# A Nanobody against a Bacterial Glyoxalase-Family Protein: Design Notes

The target is a bacterial protein of the glyoxalase/bleomycin resistance protein/dioxygenase family; the chain shown may be one domain of it. The binder is a nanobody, numbered sequentially along its chain.

Target sequence: MGSPFTTSGALSWHELTSNHCEDSITFYGEVFGWEFKTIHLGHGPYHIIENQGVAIGGITPNPCPKQTSHWTGYITVEDVDSVAIKAKSLGGELLYGPEDIPRVGRFCWIKDPQGAIIAAISYLKSAVDDDNKTV

Starting binder sequence: QVQLQESGGGLVQAGGSLRLSCAASRSILKNMVVNWYRQPPGMQRELVATIGFEGITDYADSVKGRFTISRDRARNTVYLQMNSLKPEDTGVYYCNAVLSFGLARGLGDYWGQGTQVTVSS

Everything said here about structure and binding is computed, not measured at the bench.

The target's site is a mostly β-strand surface rich in aromatic residues: Trp13, Tyr46, Tyr74, Tyr96, Phe107 and Trp109. Around them sit charged residues, among them Glu15, Lys66, Glu93 and Lys111, and a loop with Pro63 and Cys64. In the starting model, the binder's CDR3 covers the aromatic center, with Leu103 against Trp13, Tyr46 and Tyr74. CDR1 reaches Leu94 and Leu95, while CDR2 faces Lys66, Gln67 and Lys111.

Each design below modifies the incumbent, the best binder so far.

## 1. N31G

The mutation is in CDR1. The binder's Asn31 uses its side chain to hydrogen-bond the backbone of the target's Leu94 and Leu95, and it also rests against Leu95.

With N31G in place, the binder appears to outbind the incumbent in the prediction, and it becomes the new incumbent. Gly31 now forms a backbone-to-backbone hydrogen bond with Leu95. Perhaps a residue with no side chain lets the two backbones come together more easily here.

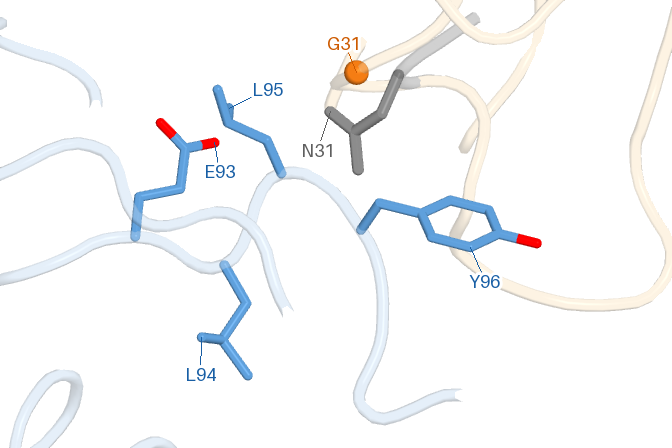
Close-up of N31G, with the old side chain in gray, the new residue in orange and target residues Glu93, Leu94, Leu95 and Tyr96 in blue. The close-ups each come from a single predicted structure, whose polar contacts are dashed; the text follows the consensus of the predictions, so the two can differ.

## 2. G31N and D109N

The first mutation restores asparagine at position 31, where Gly31 holds its backbone bond to Leu95. The second, in CDR3, replaces Asp109, which lies against the target's His43.

It is through G31N and D109N that the binder is modified, and its predicted affinity for the target falls. The incumbent stays. The model does not place either new residue with confidence, so contacts cannot explain the drop. The result agrees with design 1 on position 31, but D109N may share the blame.

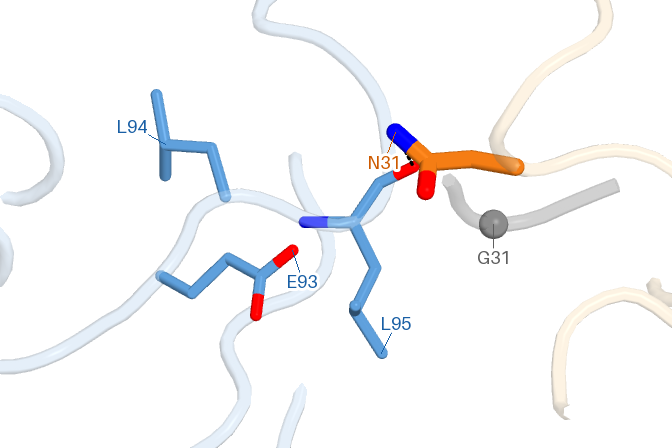
Close-up of G31N, with target residues Glu93, Leu94 and Leu95.

## 3. E54T, T57V, L99Y and G102H

Two mutations fall in CDR2: Glu54 forms a salt bridge with the target's Lys111, and Thr57 only grazes Lys66. Two fall in CDR3: Leu99 lies against Tyr96 and Trp109, and Gly102 makes a backbone hydrogen bond to Glu15.

My guess is that E54T, T57V, L99Y and G102H together weaken predicted binding, and by a large margin. The incumbent stays. None of the four new residues has a reliable modelled position. E54T does remove a negative charge that faces a lysine, a plausible cost, but four simultaneous changes cannot be told apart.

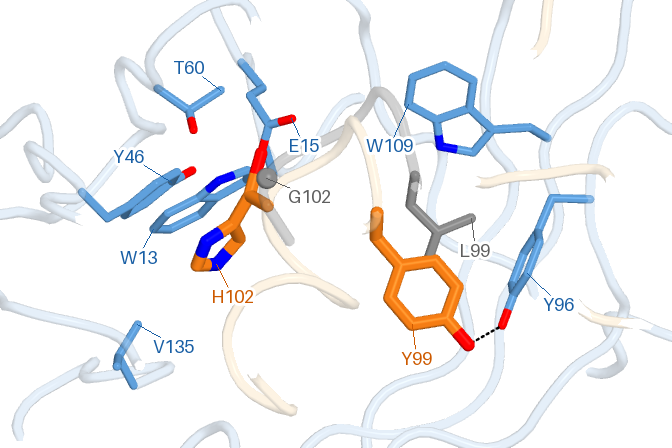
Close-up of G102H and L99Y, with target residues Trp13, Glu15, Tyr46, Thr60, Tyr96, Trp109 and Val135.

## 4. G52I and Y110R

Gly52, in CDR2, sits near the target's Cys64 and Gln67 with little contact. Tyr110, at the end of CDR3, hydrogen-bonds Tyr96.

With G52I and Y110R installed, the binder is predicted to prove an inferior binder, so the incumbent stays. Ile52 does gain contact with Cys64 and Gln67, but Arg110 finds no lasting partner. Elsewhere, Arg26 loses its salt bridge with Glu99 and Val33 its contact with Cys64. The likely lesson is that extra contact at position 52 does not make up for losses around it.

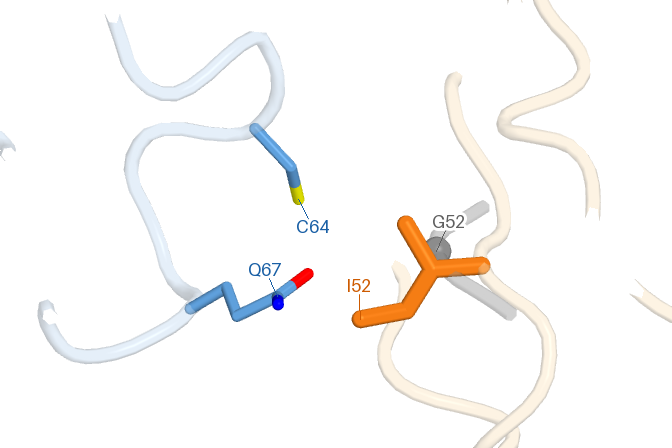
Close-up of G52I, with target residues Cys64 and Gln67.

## 5. L99Y and A104Y

Both mutations are in CDR3. Leu99 covers Tyr96 and Trp109, and the small Ala104 touches Phe107.

Swap in L99Y and A104Y and the binder is predicted to end up a weaker binder; the incumbent stays. Tyr99 keeps Tyr96 but loses Trp109. Tyr104 leaves Phe107 for Trp13, Ile101 and Val104. Tyrosine's size may force this rearrangement, though the pair cannot be separated.

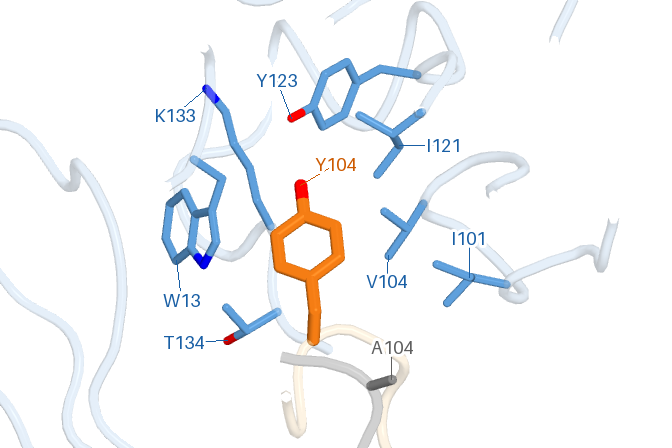
Close-up of A104Y, the old binder laid onto the new pose, with target residues Trp13, Ile101, Val104, Ile121, Tyr123, Lys133 and Thr134.

## 6. G102Q

This single mutation is in CDR3, where Gly102 makes a backbone hydrogen bond to Glu15.

Within the binder, the G102Q change decreases its predicted affinity for the target, and the incumbent stays. Gln102 keeps the bond to Glu15 and even adds contacts with Leu41 and His43, so the contact list does not explain the loss. One possibility is that a long, polar side chain is costly to accommodate at this spot.

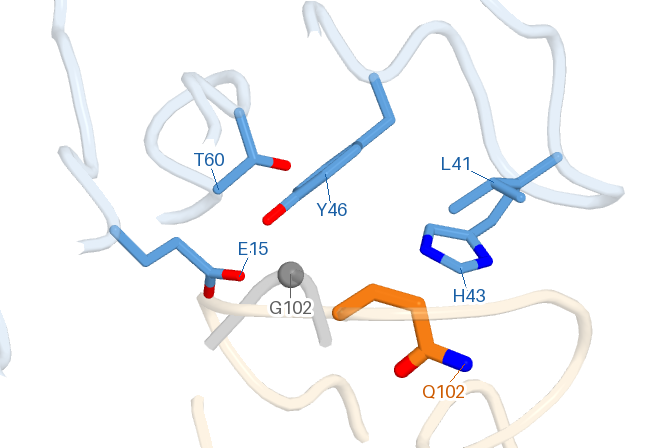
Close-up of G102Q, with target residues Glu15, Leu41, His43, Tyr46 and Thr60.

## 7. R26K and L103W

Arg26, in CDR1, forms a salt bridge with Glu99. Leu103, in CDR3, nestles against Trp13, Tyr74 and Val135, and its backbone hydrogen-bonds Glu15.

With R26K and L103W in place, the binder appears to roughly match the incumbent in the prediction, so the incumbent stays. Lys26 keeps the salt bridge. Trp103 keeps the backbone bond and lies against Trp13, Tyr46, Tyr74 and Val104. Both swaps preserve the chemistry, positive for positive and hydrophobic for hydrophobic, which probably explains the small effect.

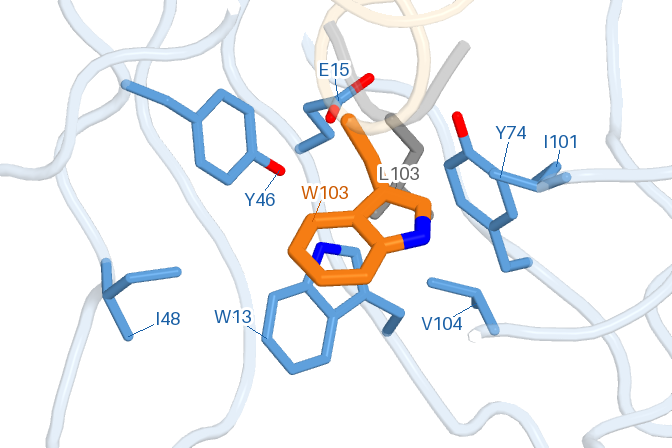
Close-up of L103W, with target residues Trp13, Glu15, Tyr46, Ile48, Tyr74, Ile101 and Val104.

## 8. G52R and D58F

Both mutations are in CDR2. Gly52 lightly meets Cys64 and Gln67, while Asp58 contacts Lys66 and forms a salt bridge with it.

It is through G52R and D58F that the binder is modified, and its predicted affinity for the target falls sharply. The incumbent stays. Neither new side chain settles into a trustworthy position. Phenylalanine cannot replace aspartate's charge opposite Lys66, which may account for part of the drop.

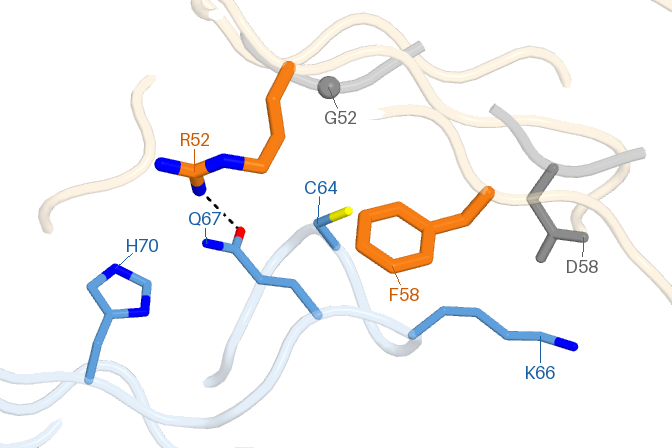
Close-up of G52R and D58F, with target residues Cys64, Lys66, Gln67 and His70.

## 9. L99F and F101G

Both mutations are in CDR3. Leu99 covers Tyr96 and Trp109, and Phe101 also lies against Trp109.

My guess is that L99F and F101G together strengthen predicted binding, and the pair becomes part of the new incumbent. Phe99 rests on Tyr96, while Gly101 has only slight contact with Glu15 and Trp109. The listed contacts actually thin out, so they do not explain the gain, and the two mutations cannot be credited separately.

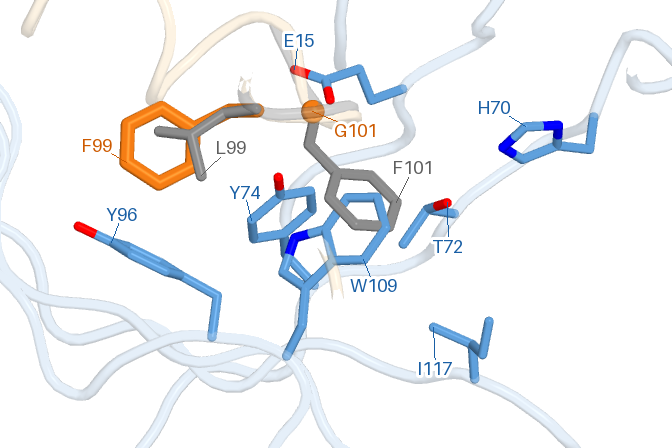
Close-up of F101G and L99F, with target residues Glu15, His70, Thr72, Tyr74, Tyr96, Trp109 and Ile117.

## 10. K30R, L103N, G106W and D109S

Lys30, in CDR1, contacts Glu93 and Leu95 and forms a salt bridge with Glu93. In CDR3, Leu103 sits among Trp13, Tyr46 and Tyr74 with its backbone bonded to Glu15, Gly106 lies close to Leu41 and Gly42, and Asp109 hydrogen-bonds His43.

With K30R, L103N, G106W and D109S installed, the binder is predicted to prove an inferior binder, and the incumbent stays. Asn103 keeps the backbone bond but leaves all three aromatics for Ile101. Arg30 loses the salt bridge, Ser109 the hydrogen bond, and Trp106 meets Ile101 and Pro102. A polar side chain at 103 is probably a poor match for the aromatic pocket, though it is one change of four.

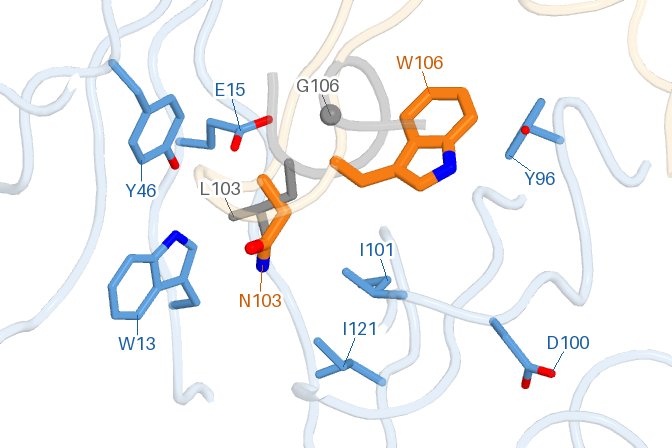
Close-up of L103N and G106W, with target residues Trp13, Glu15, Tyr46, Tyr96, Asp100, Ile101 and Ile121.

## 11. I56V, L103M, A104L and L107I

Ile56, in CDR2, touches Lys66 and Gln67. In CDR3, Leu103 contacts Trp13, Tyr46 and Tyr74 and bonds Glu15 through its backbone, Ala104 touches Phe107, and Leu107 touches Pro102.

Swap in I56V, L103M, A104L and L107I and the binder is predicted to end up a stronger binder. All four are carried forward in the new incumbent. Val56 keeps its contacts. Met103 loses the Glu15 bond but reaches Trp13, Tyr74, Ile101 and Phe107, and Leu104 adds Tyr96 to Phe107. Ile107 makes only light contact. Greater hydrophobic coverage by 103 and 104 is a reasonable explanation, but the four are untested apart.

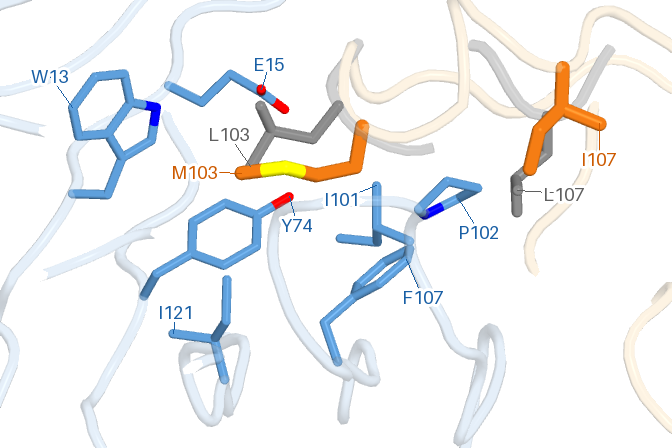
Close-up of L103M and L107I, with target residues Trp13, Glu15, Tyr74, Ile101, Pro102, Phe107 and Ile121.

## 12. F53V and R105G

Phe53, in CDR2, lies across Gln67, His70, Leu95 and Ile117, with a backbone hydrogen bond to Gln67. Arg105, in CDR3, contacts Leu41 and Gly44. Its side chain hydrogen-bonds Thr60 and the backbone of Pro61, and its backbone bonds that of His43.

Within the binder, the F53V and R105G change decreases its predicted affinity for the target; the incumbent stays. Val53 retains only the bond to Gln67, and Gly105 only a backbone bond, now to Gly42. Both replacements are much smaller, and the lost side-chain contacts likely matter.

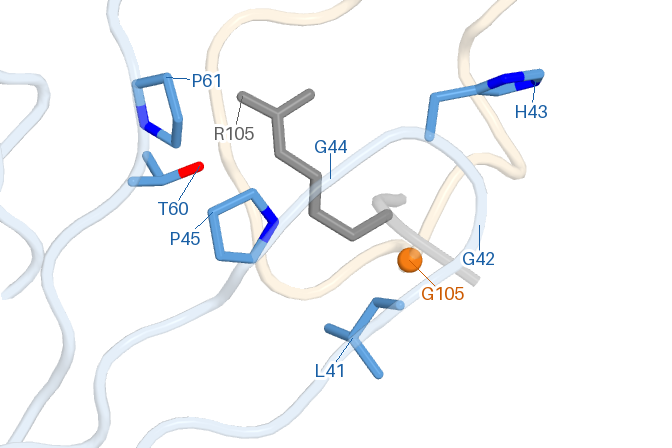
Close-up of R105G, with target residues Leu41, Gly42, His43, Gly44, Pro45, Thr60 and Pro61.

## 13. K30I, F99P, R105A and I107V

Lys30 forms a salt bridge with Glu93. Phe99 contacts Tyr96, Phe107 and Trp109. Arg105 holds Thr60 and Pro61 as before, and Ile107 lies lightly near His43, Asp100 and Pro102.

With K30I, F99P, R105A and I107V in place, the binder appears to underperform the incumbent by a wide margin in the prediction, so the incumbent stays. Ile30, Pro99 and Ala105 are left with only marginal contacts, while Val107 gains Ile101. Losing a charge partner, an aromatic ring and an arginine at once plausibly costs a great deal, but the shares are unknown.

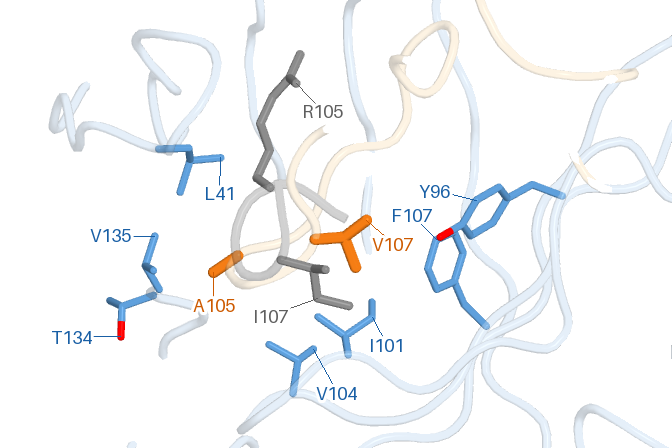
Close-up of R105A and I107V, the old binder laid onto the new pose, with target residues Leu41, Tyr96, Ile101, Val104, Phe107, Thr134 and Val135.

## 14. F99L and S100P

Both mutations are in CDR3. Phe99 touches Tyr96, Phe107 and Trp109. Ser100 makes a backbone hydrogen bond to Thr17 and contacts Pro63 and Trp109.

It is through F99L and S100P that the binder is modified, and its predicted affinity for the target falls steeply. The incumbent stays. Leu99 keeps only Tyr96, and Pro100 keeps its neighbors but loses the bond to Thr17. Leucine probably covers this aromatic cluster less fully than phenylalanine, though S100P may contribute as much.

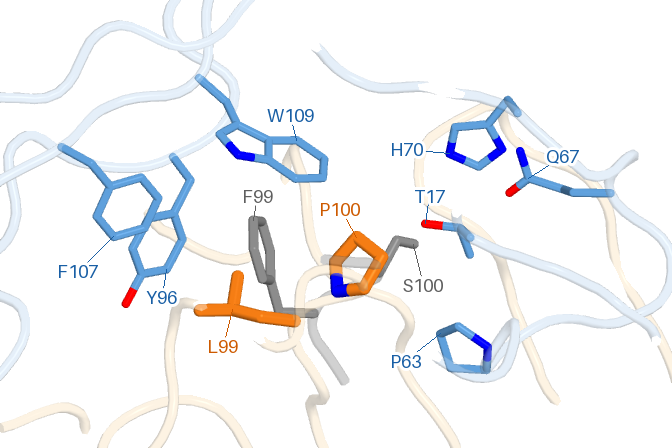
Close-up of S100P and F99L, with target residues Thr17, Pro63, Gln67, His70, Tyr96, Phe107 and Trp109.

## 15. I28T and M32F

Both mutations are in CDR1, and both Ile28 and Met32 lie against Tyr96.

My guess is that I28T and M32F together strengthen predicted binding, and both enter the incumbent. Thr28 moves to Leu95, and Phe32 stays on Tyr96. Lys30 regains Leu95, but Arg26 loses its salt bridge with Glu99. With gains and losses mixed, the contacts give no clear explanation; an aromatic ring facing Tyr96 may help.

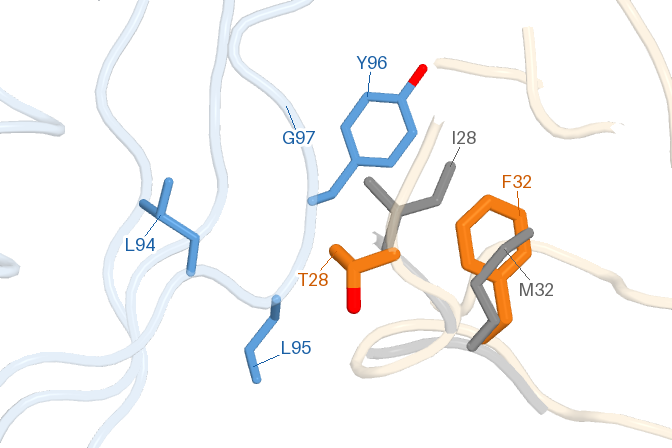
Close-up of I28T and M32F, with target residues Leu94, Leu95, Tyr96 and Gly97.

## The final binder

The last incumbent is the overall best, and it is predicted to bind far better than the start. It carries I28T, N31G, M32F, I56V, L99F, F101G, L103M, A104L and L107I.

Final binder sequence: QVQLQESGGGLVQAGGSLRLSCAASRSTLKGFVVNWYRQPPGMQRELVATIGFEGVTDYADSVKGRFTISRDRARNTVYLQMNSLKPEDTGVYYCNAVFSGGMLRGIGDYWGQGTQVTVSS

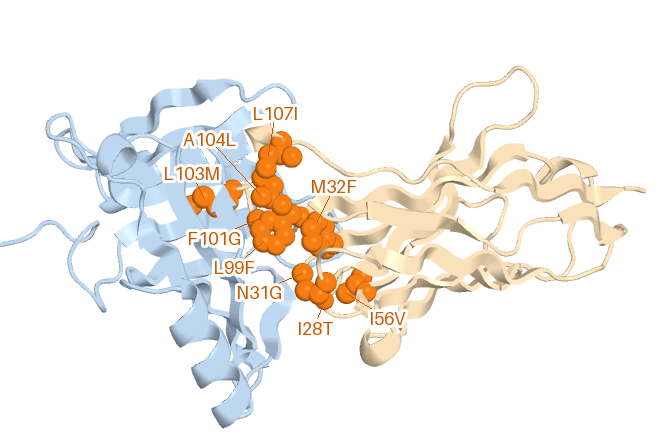
The whole final complex, with the target in pale blue, the binder in pale orange and the side chains that differ from the start as orange spheres.

## What this target wants from a binder

The predictions favor a hydrophobic CDR3 center over the target's aromatic patch. Phenylalanine suits position 99; tyrosine, leucine and proline there all appear in weaker designs, though always with other mutations. Position 103 favors a hydrophobic side chain: methionine does well, tryptophan is tolerated, and asparagine belongs to a losing set. Leucine at 104 looks better than tyrosine, again from combined changes.

Glycine matters too. At 31 it is favored over asparagine, and at 102 over glutamine; each has a single-mutation test behind it. At 52, both isoleucine and arginine occur in weaker designs, so keeping glycine is prudent.

Around the edge, the predictions favor matching charge and polarity: Lys30 toward Glu93, Asp58 toward Lys66, and Arg105 toward Thr60 and Pro61. Phe53 is worth keeping for its broad contact. Avoid removing these anchors, placing polar groups in the aromatic center, or trusting added contacts alone, since G102Q gains contacts and is still predicted to bind less well.